# Refining a minibinder against a fission yeast putative uridine kinase

The target is the putative uridine kinase C227.14 from Schizosaccharomyces pombe. The site in question combines a helix bearing leucines and charged side chains with neighboring loops and strands. Every structure and effect described here is computed rather than measured.

Target sequence: MALQVDAPDVSSYDELYNRAVELLKHQQRVLIGLAGGPGSGKSTLCAILAKAWNERFGSEIVKIIPMDGFHYSLEELDRFDNPEKARALRGAEWTFDADLFYSLVRLMKKITDRELYAPSFDHAIGDPVVDDICVEPKNRILIFEGNYLLLNKPPWSDACKLYDIKAYLPVEHSVARARVAHRHLVSGLCATEEEAIERTDRNDMINLTFVEKNMVTPDIVLQQLRLKTVKTSSL

Starting binder, 81 residues: MSADEREIYIDALVRRYGLHDWSREEVGRLLDSLIRELGLPSARNLEFIFPRGAPTGDQGRVSYREFLRVLRRLIRRQRRR

Predicted structure:
């Protein structure tokens, strides 16, 4: 008797993998800019792809660098002209340190023979963590993932010139809205479903629309992650 | 530090701190002074320009306040030449 279970169908992303591996024949490091708005599922997708591609390649060739670590810290936001507004609208494009992001993309493109570091974001602390992600020479495929990676506004647009592959993960607005509202409720950011939906509409959905209206043309438009039925290994 | 890496740091200093009217040689000297004062670079990167716990020497971190104090002093010193 064989069991059938649902598992992520990563074969839909073979084009992206094959393009990255082809580029590795001619350059030490390949940079993928993977954009998607709030609620697109880009972080989950990237984690699944990195695991699958590292297994397929046989080493940790893929490293993910989330844009989350490039939030201005709460201390930095407190130095803005309107700190209360900056905190309330955290997640908007201007609440990220785009200059740091661009400079790190430049470094990681050029410096491939030693360790480099990128910040992460710690949701328990609610703030960035310095030097938390180590990029090593063996990490030849770097996936930067975030809301604004393809934004047609400097310095985000300057970083776009450095990605070898620009990928975009679109999401239907009703799906994004439901996902983000649920996340706000589960995380404790909002106490009620009504509050979560209202906050989503006034912040995250505005940010999603801003991205959609102001992005450079991607090289690849990705499909939402789908499941496929696979047989369990029984023999 | 490679020439490519040095150029990235110079560009980052210009962009972050509004040094657009400085020559690249002047910004390069500012960078050299920052590295000497703050003990960089080690295995760490860029954080000394974006002080969210940027390293000092081989082990330490520089607070945002400390970094800005050093930066302002060095800029004033260079402007008085």
């Amino acid at each position: 008797m064989a069991l059938q279970v649902d598992a992520p169908d990563v074969s839909s992303y073979d084009e992206l993998y094959n393009r990255a591996v082809e580029l590795l024949k001619h350059q030490q490091r390949v940079l993928i800019g993977l954009a998607g708005g709030p609620g697109s599922g880009k972080s989950t997708l990237c984690a699944i792809l990195a695991k699958a591609w590292n297994e397929r390649f046989g080493s940790e060739i893929v490293k993910i660098i989330p844009m989350d670590g490039f939030h201005y810290s709460l201390e930095e936001l407190d130095r803005f002209d309107n700190p209360e507004k900056a905190r309330a609208l955290r997640g908007a494009e201007w609440t990220f340190d785009a200059d740091l992001f661009y400079s790190l993309v430049r470094l990681m493109k050029k410096i491939t023979d030693r360790e480099l570091y990128a910040p992460s974001f710690d949701h328990a602390i609610g703030d960035p963590v310095v030097d938390d992600i180590c990029v090593e020479p063996k990490n030849r495929i770097l996936i930067f993932e975030g809301n604004y990676l393809l934004l047609n506004k400097p310095p985000w647009s300057d970083a776009c010139k450095l990605y070898d592959i620009k990928a975009y993960l679109p999401v239907e607005h009703s799906v994004a809205r439901a996902r983000v509202a649920h996340r706000h409720l589960v995380s404790g950011l909002c106490a009620t479903e009504e509050e979560a939906i209202e906050r989503t509409d006034r912040n995250d959905m505005i940010n999603l629309t801003f991205v959609e209206k102001n992005m450079v043309t991607p090289d690849i438009v990705l499909q939402q992650l789908r499941l496929k039925t696979v047989k369990t290994s029984s023999l | 530090m490679s020439a490519d890496e040095r150029e990235i740091y110079i560009d980052a200093l210009v962009r972050r701190y509004g040094l657009h009217d400085w020559s690249r040689e002047e910004v390069g000297r500012l960078l050299d002074s920052l590295i000497r004062e703050l003990g960089l670079p080690s295995a760490r990167n860029l954080e000394f320009i974006f002080p969210r716990g940027a390293p000092t020497g081989d082990q330490g971190r520089v607070s945002y306040r400390e970094f800005l104090r050093v930066l302002r002093r060095l800029i004033r010193r260079q402007r008085r030449r």

At the outset, the binder's first helix lays I8 against target R106, L107 and K110, while a binder loop presents L46, F50 and R52. Each round mutates the best design so far, the incumbent, and mutations carry forward only when they improve on it.

## The first helix and the binding loop

Round 1 introduces D4E and G28A, and the predicted effect on binding is neutral. Binder position 4 only grazes target K110, whether it holds aspartate or the longer glutamate. Position 28, in the binder's second helix, has no lasting contact with the target in either form.

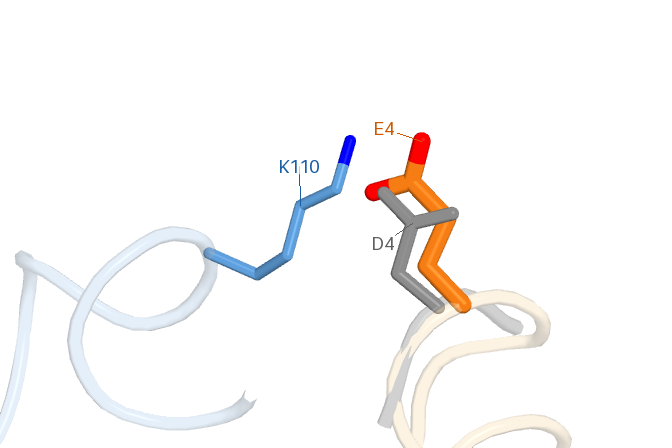
Binder D4E beside target K110, with the old side chain in gray, the new one in orange and the target in blue. Here and below, any dashes link polar atoms that lie close in one sampled model; the text follows the consensus of the predictions, so the two can differ.

In round 2, I8D and P55K compute as strongly negative for binding. The binder can no longer be placed reliably on the target. Its P55 has no regular contact to lose, whereas I8 rests on target L107 and neighbors. Burying a charge there is the likely cost, though the mutations are not tested separately.

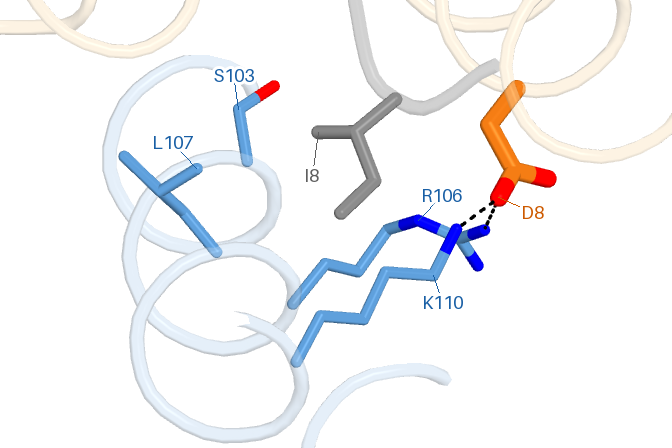
Binder I8D with target S103, R106, L107 and K110.

The round 3 binder, bearing F50H and G53V, is predicted to perform like the incumbent. Binder F50 lies against target D99 and L100; histidine keeps the L100 contact and hydrogen-bonds to target E76 and D97. A polar ring plausibly suits this border between leucine and acids. Binder V53 only brushes target E75.

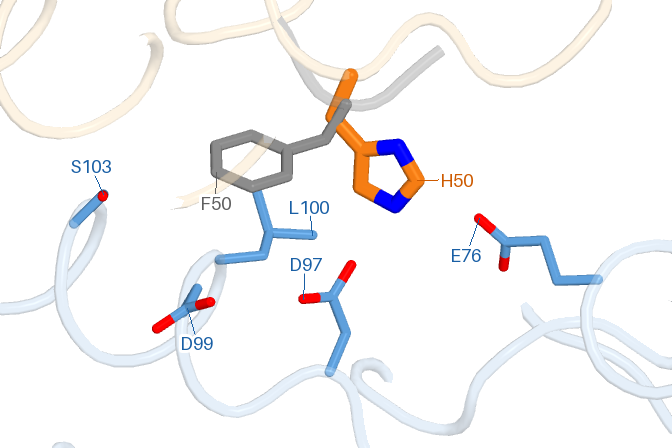
Binder F50H with target E76, D97, D99, L100 and S103.

Round 4 brings R61K and Y64N, with a modelled effect that is neutral for binding. The pose shifts. Binder loop position 61, previously unengaged, now skims target P128, V129 and V130. In the binder's third helix, position 64 trades packing against target R79 for a glancing contact with target E75.

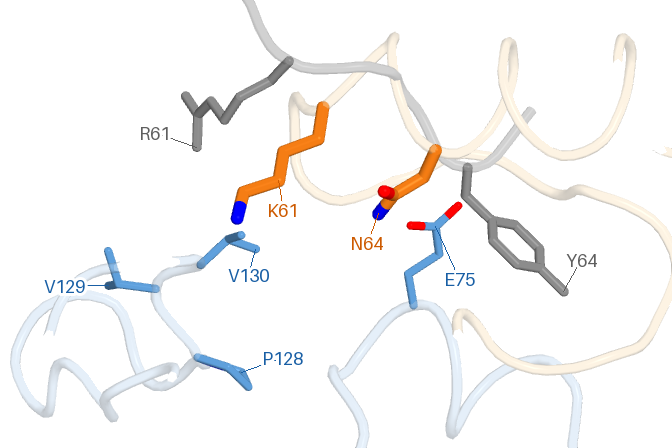
Binder R61K and Y64N near target E75, P128, V129 and V130, with the old binder laid onto the new pose.

Computed against the incumbent, L46F and Y64W leave binding flat in round 5. Binder F46 keeps leucine's contacts with target S103, L104 and L107 and also reaches L100, so this patch appears to have room for a larger hydrophobe. Binder W64 loses the contact with target R79.

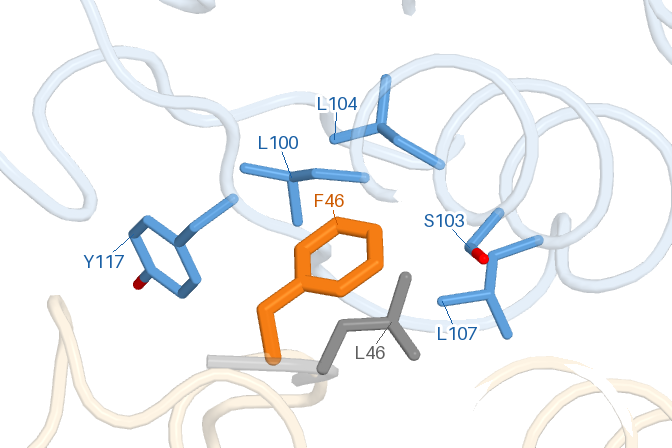
Binder L46F with target L100, S103, L104, L107 and Y117.

With I8V and R15M, the round 6 binder is expected to match the incumbent. Binder V8 retains isoleucine's partners and adds target S103. M15 cannot form arginine's salt bridge to target D99, but still lies against D99 and Y102. This suggests that a long, uncharged side chain can serve at binder position 15.

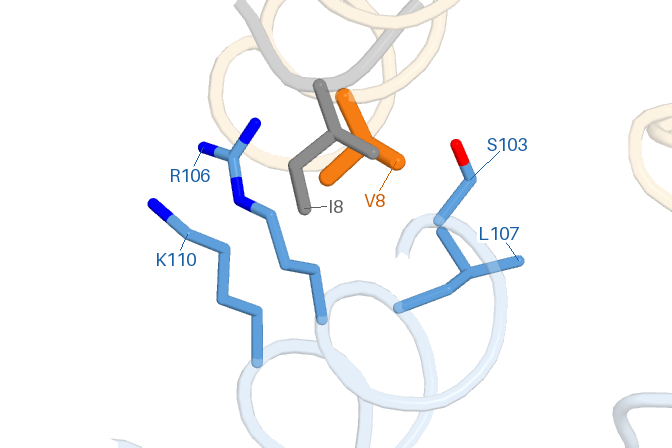
Binder I8V with target S103, R106, L107 and K110.

## The loop and the charged rim of the site

Round 7 introduces A43E and R44F, and the predicted effect is slightly favorable for binding. Binder A43 hardly reaches target R114, while glutamate lies along it and forms a salt bridge. F44 gives up arginine's contacts with target Y117 and D131, although binder N45 gains a hydrogen bond to D131. The new charge pair may outweigh those losses, but neither mutation is isolated. Both carry forward.

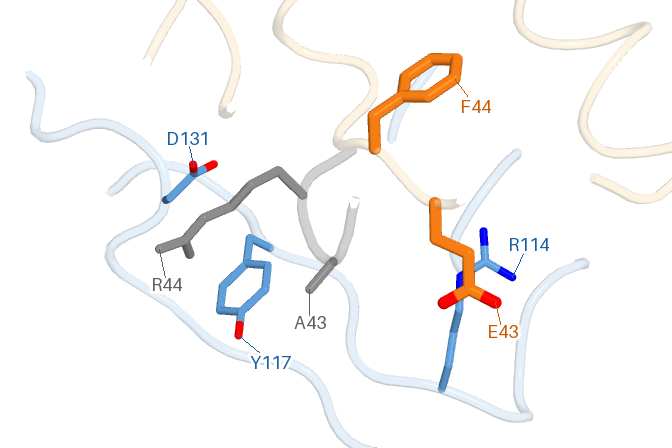
Binder A43E and R44F with target R114, Y117 and D131.

In round 8, F50Y and R52D compute as strongly negative for binding, leaving no dependable pose. In the incumbent, binder R52 hydrogen-bonds to the backbone of target G69 and H71, pairs with E76, and rests against L100, P128 and V130. Aspartate is short and oppositely charged, so it probably cannot take over these roles. The hydroxyl added at binder position 50, beside target D99 and L100, may also contribute.

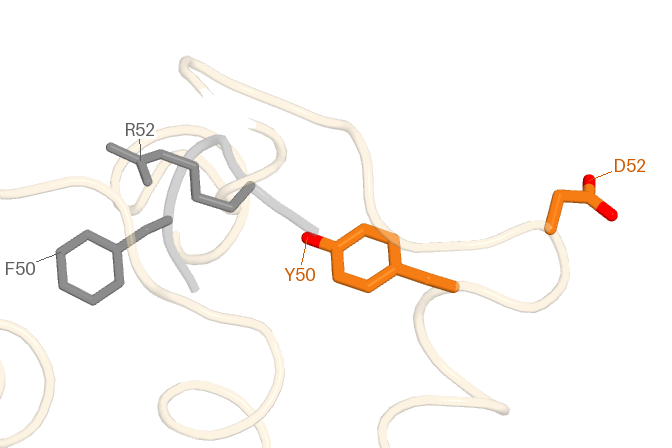
Binder R52D and F50Y, with the old binder laid onto the new pose.

The round 9 binder, bearing E5S and R61Y, is predicted to outperform the incumbent. Binder E5 contacts target L107 and I111 and forms a salt bridge with R114; serine simply hydrogen-bonds to R114. Binder Y61 drops the salt bridge that R61 has by now formed with target D131, while binder N45 and E47 gain packing. These contacts do not readily explain the improvement. Both mutations carry forward.

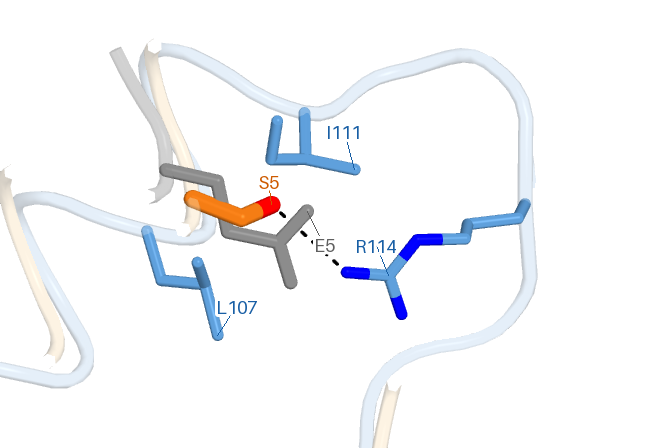
Binder E5S with target L107, I111 and R114.

Round 10 pairs I8D with R15M, and the modelled effect is highly unfavorable for binding. No convincing complex emerges. R15M removes the charge facing target D99, but is tolerated alongside valine in round 6. I8D now features in a second collapse, strengthening the inference that the surface around target L107 needs a nonpolar partner, despite the positive charges nearby.

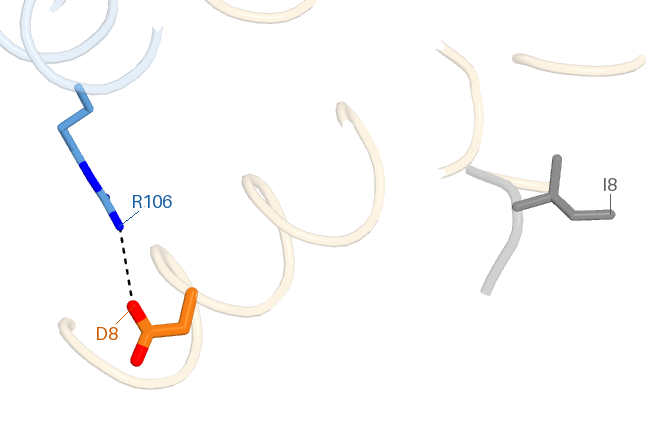
Binder I8D near target R106, with the old binder laid onto the new pose.

Computed against the incumbent, R24E and E47S are slightly positive for binding in round 11. Binder E47 contacts target L100, P119 and V130, but holds its negative charge close to target D131. Serine gives up that packing and hydrogen-bonds to D131 without the repulsion. This relief is a plausible cause, since binder position 24 stays off the interface, though its charge reversal could also matter. Both mutations carry forward.

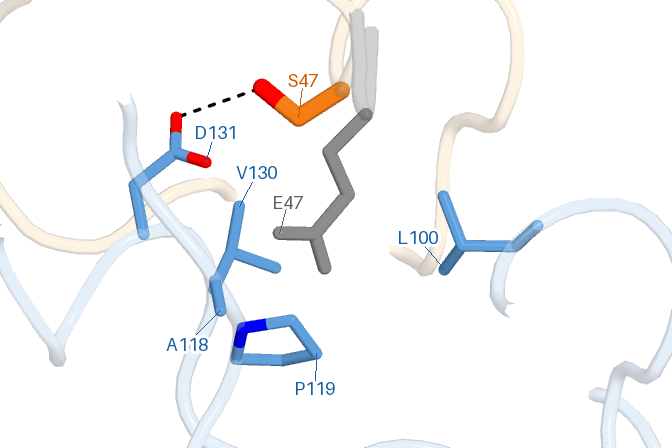
Binder E47S with target L100, A118, P119, V130 and D131.

## The start of the first helix

With S5E and S42P, the round 12 binder is expected to perform like the incumbent. The restored E5 touches target I111 and turns the hydrogen bond to R114 into a salt bridge, while binder E43 loses its own bridge to that arginine. The glutamates may compete for one partner. Binder position 42 remains unengaged.

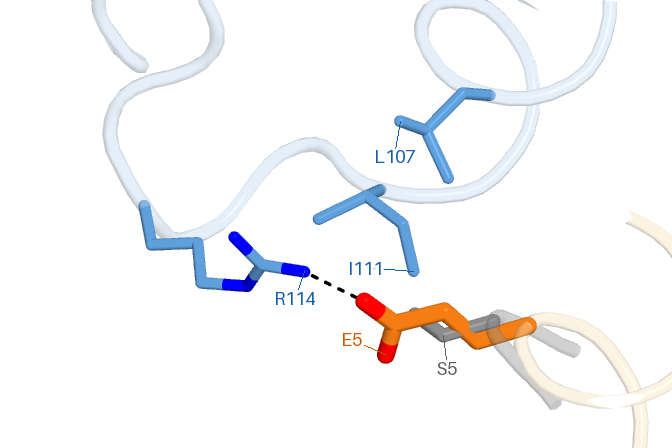
Binder S5E with target L107, I111 and R114.

Round 13 combines D4E and S5E, with a predicted effect that is unfavorable for binding. Binder E5 again pairs with target R114 as E43 lets go. Binder E4 sits more loosely on target K110 than aspartate does, and binder R15 switches its salt bridge from target D99 to D158. Comparison with round 12 points to D4E or the combination.

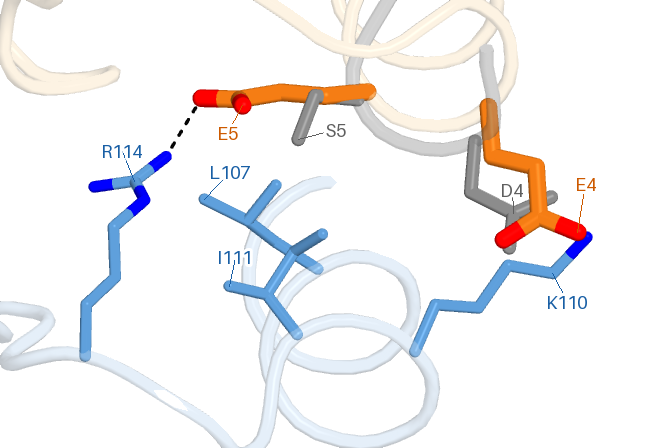
Binder S5E and D4E with target L107, K110, I111 and R114.

In round 14, D4E and E7D compute as slightly negative for binding. Binder position 4 moves from target K110 to I111, and the shorter D7 loses the salt bridge to target R106. Binder R52 also sheds contacts. Both mutations preserve charge, so side-chain reach probably matters here, although D4E appears harmless in round 1, where position 4 is scarcely engaged.

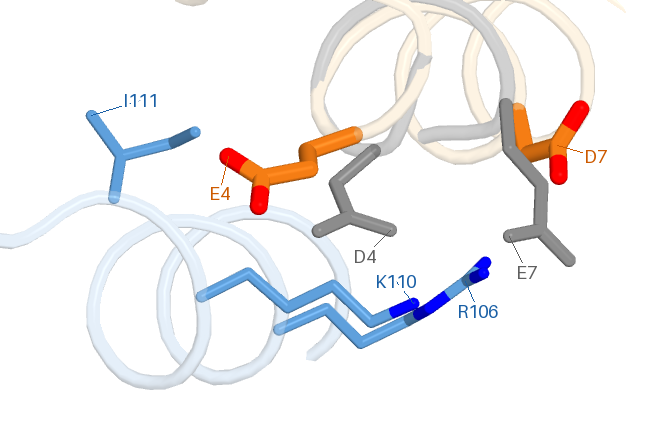
Binder D4E and E7D with target R106, K110 and I111.

## Along the loop and its neighboring helices

The round 15 binder, bearing E43S and T56S, is predicted to underperform the incumbent. Binder S43 loses hold of target R114. Binder T56 rests against target V129 and hydrogen-bonds to the backbone of V130, whereas serine, a methyl group smaller, maintains neither contact. Either loss could account for the decline.

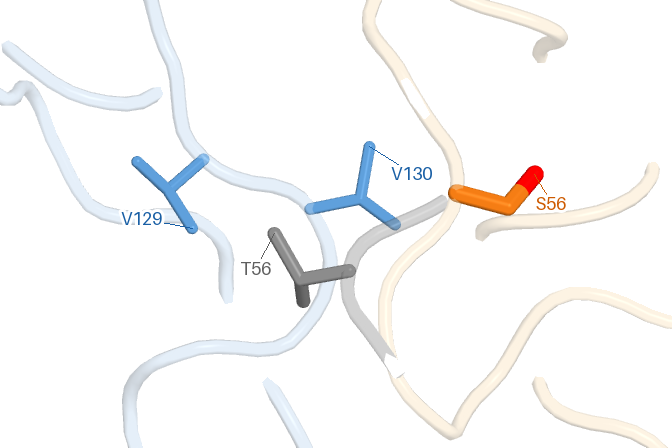
Binder T56S with target V129 and V130.

Round 16 introduces N45K and L46M, and the modelled effect on binding is neutral. Binder K45 exchanges a hydrogen bond to target D131 for packing against Y117. Binder M46 covers target S103, L104 and L107 as leucine does, consistent with a patch that accepts various sizeable hydrophobes.

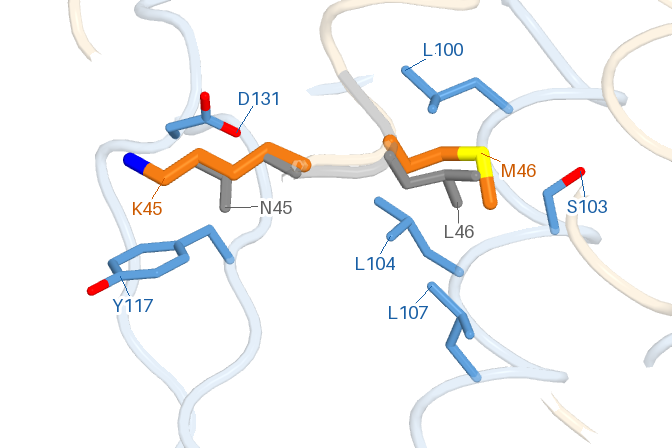
Binder L46M and N45K with target L100, S103, L104, L107, Y117 and D131.

Computed against the incumbent, E43G and L46V are strongly negative for binding in round 17. Binder G43 holds target R114 only through a backbone hydrogen bond, and binder S5 loses that arginine altogether. V46 keeps leucine's partners but may fill the space less well, and glycine may loosen the loop. Their separate contributions are unknown.

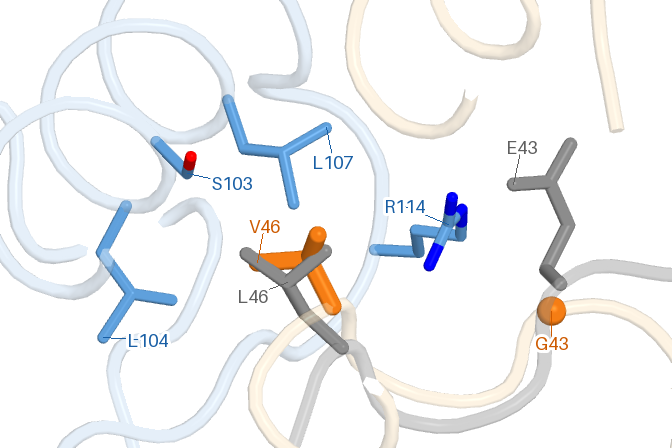
Binder L46V and E43G with target S103, L104, L107 and R114.

With R15H and S47I, the round 18 binder is expected to fall far below the incumbent, and its placement becomes uncertain. Histidine may lack the reach toward target D99 and Y102 that arginine and methionine share. Isoleucine removes the hydroxyl that bonds to target D131 and puts nonpolar bulk near that acid. Either change could be responsible.

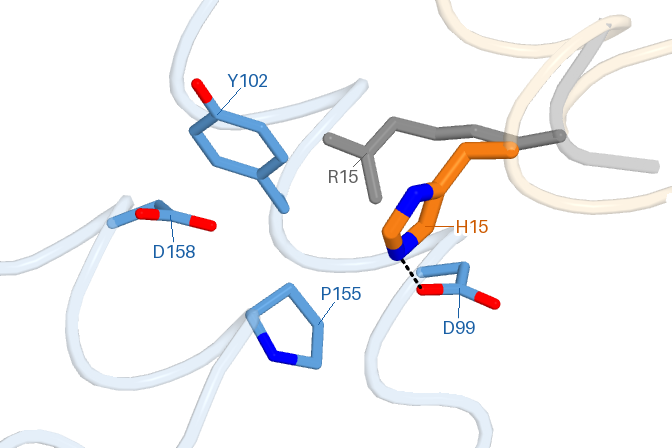
Binder R15H with target D99, Y102, P155 and D158.

Round 19 brings E26A and G28A, and the predicted effect is highly unfavorable for binding, with no trustworthy pose. Neither position, both in the binder's second helix, has a persistent target contact in the incumbent, so contacts offer no explanation. G28A is tolerated in round 1, which hints that E26A or the pair disturbs the binder's own fold.

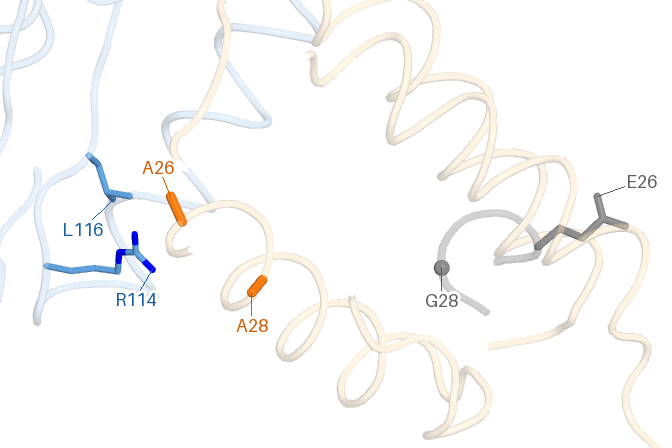
Binder E26A and G28A with target R114 and L116, the old binder laid onto the new pose.

## The whole interface

The best design is the incumbent from round 11, carrying E5S, R24E, A43E, R44F, E47S and R61Y. Its interface is modelled with confidence, and its predicted binding is far better than that of the starting design.

Final binder: MSADSREIYIDALVRRYGLHDWSEEEVGRLLDSLIRELGLPSEFNLSFIFPRGAPTGDQGYVSYREFLRVLRRLIRRQRRR

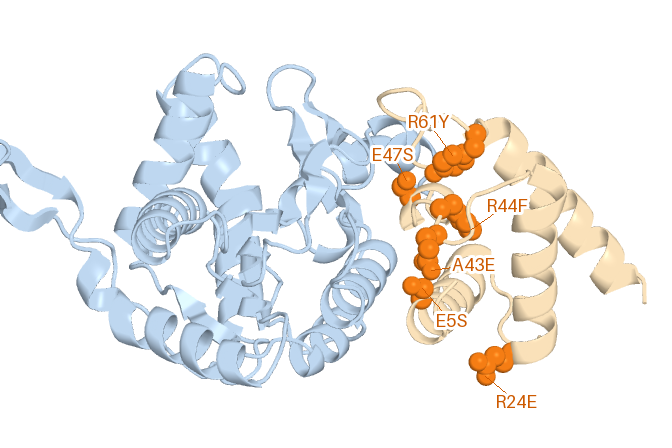
The final complex, with the target in pale blue, the binder in pale orange and side chains that differ from the start as orange spheres.

The predictions favor a nonpolar center over target L100, L104 and L107. On the binder, that means isoleucine or valine at position 8, a sizeable hydrophobe such as leucine, methionine or phenylalanine at 46, and a ring such as phenylalanine or histidine at 50. Beside this center, they favor arginine at binder position 52, reaching the backbone of target G69 and H71.

Around the rim, the favored binder sets E7 and D11 against target R106, D4 against target K110, and E43 with a small, polar S5 against target R114. It also offers a long side chain at 15 to target D99 and Y102, an uncharged hydrogen-bond donor at 47 to target D131, and threonine at 56 to target V129 and V130.

Because the mutations come in pairs, these assignments remain inferences. The predictions argue most consistently against aspartate at binder position 8. They also disfavor designs that put an acid at 52, strip the glutamate from 43, combine histidine at 15 with isoleucine at 47, or place alanines at both 26 and 28.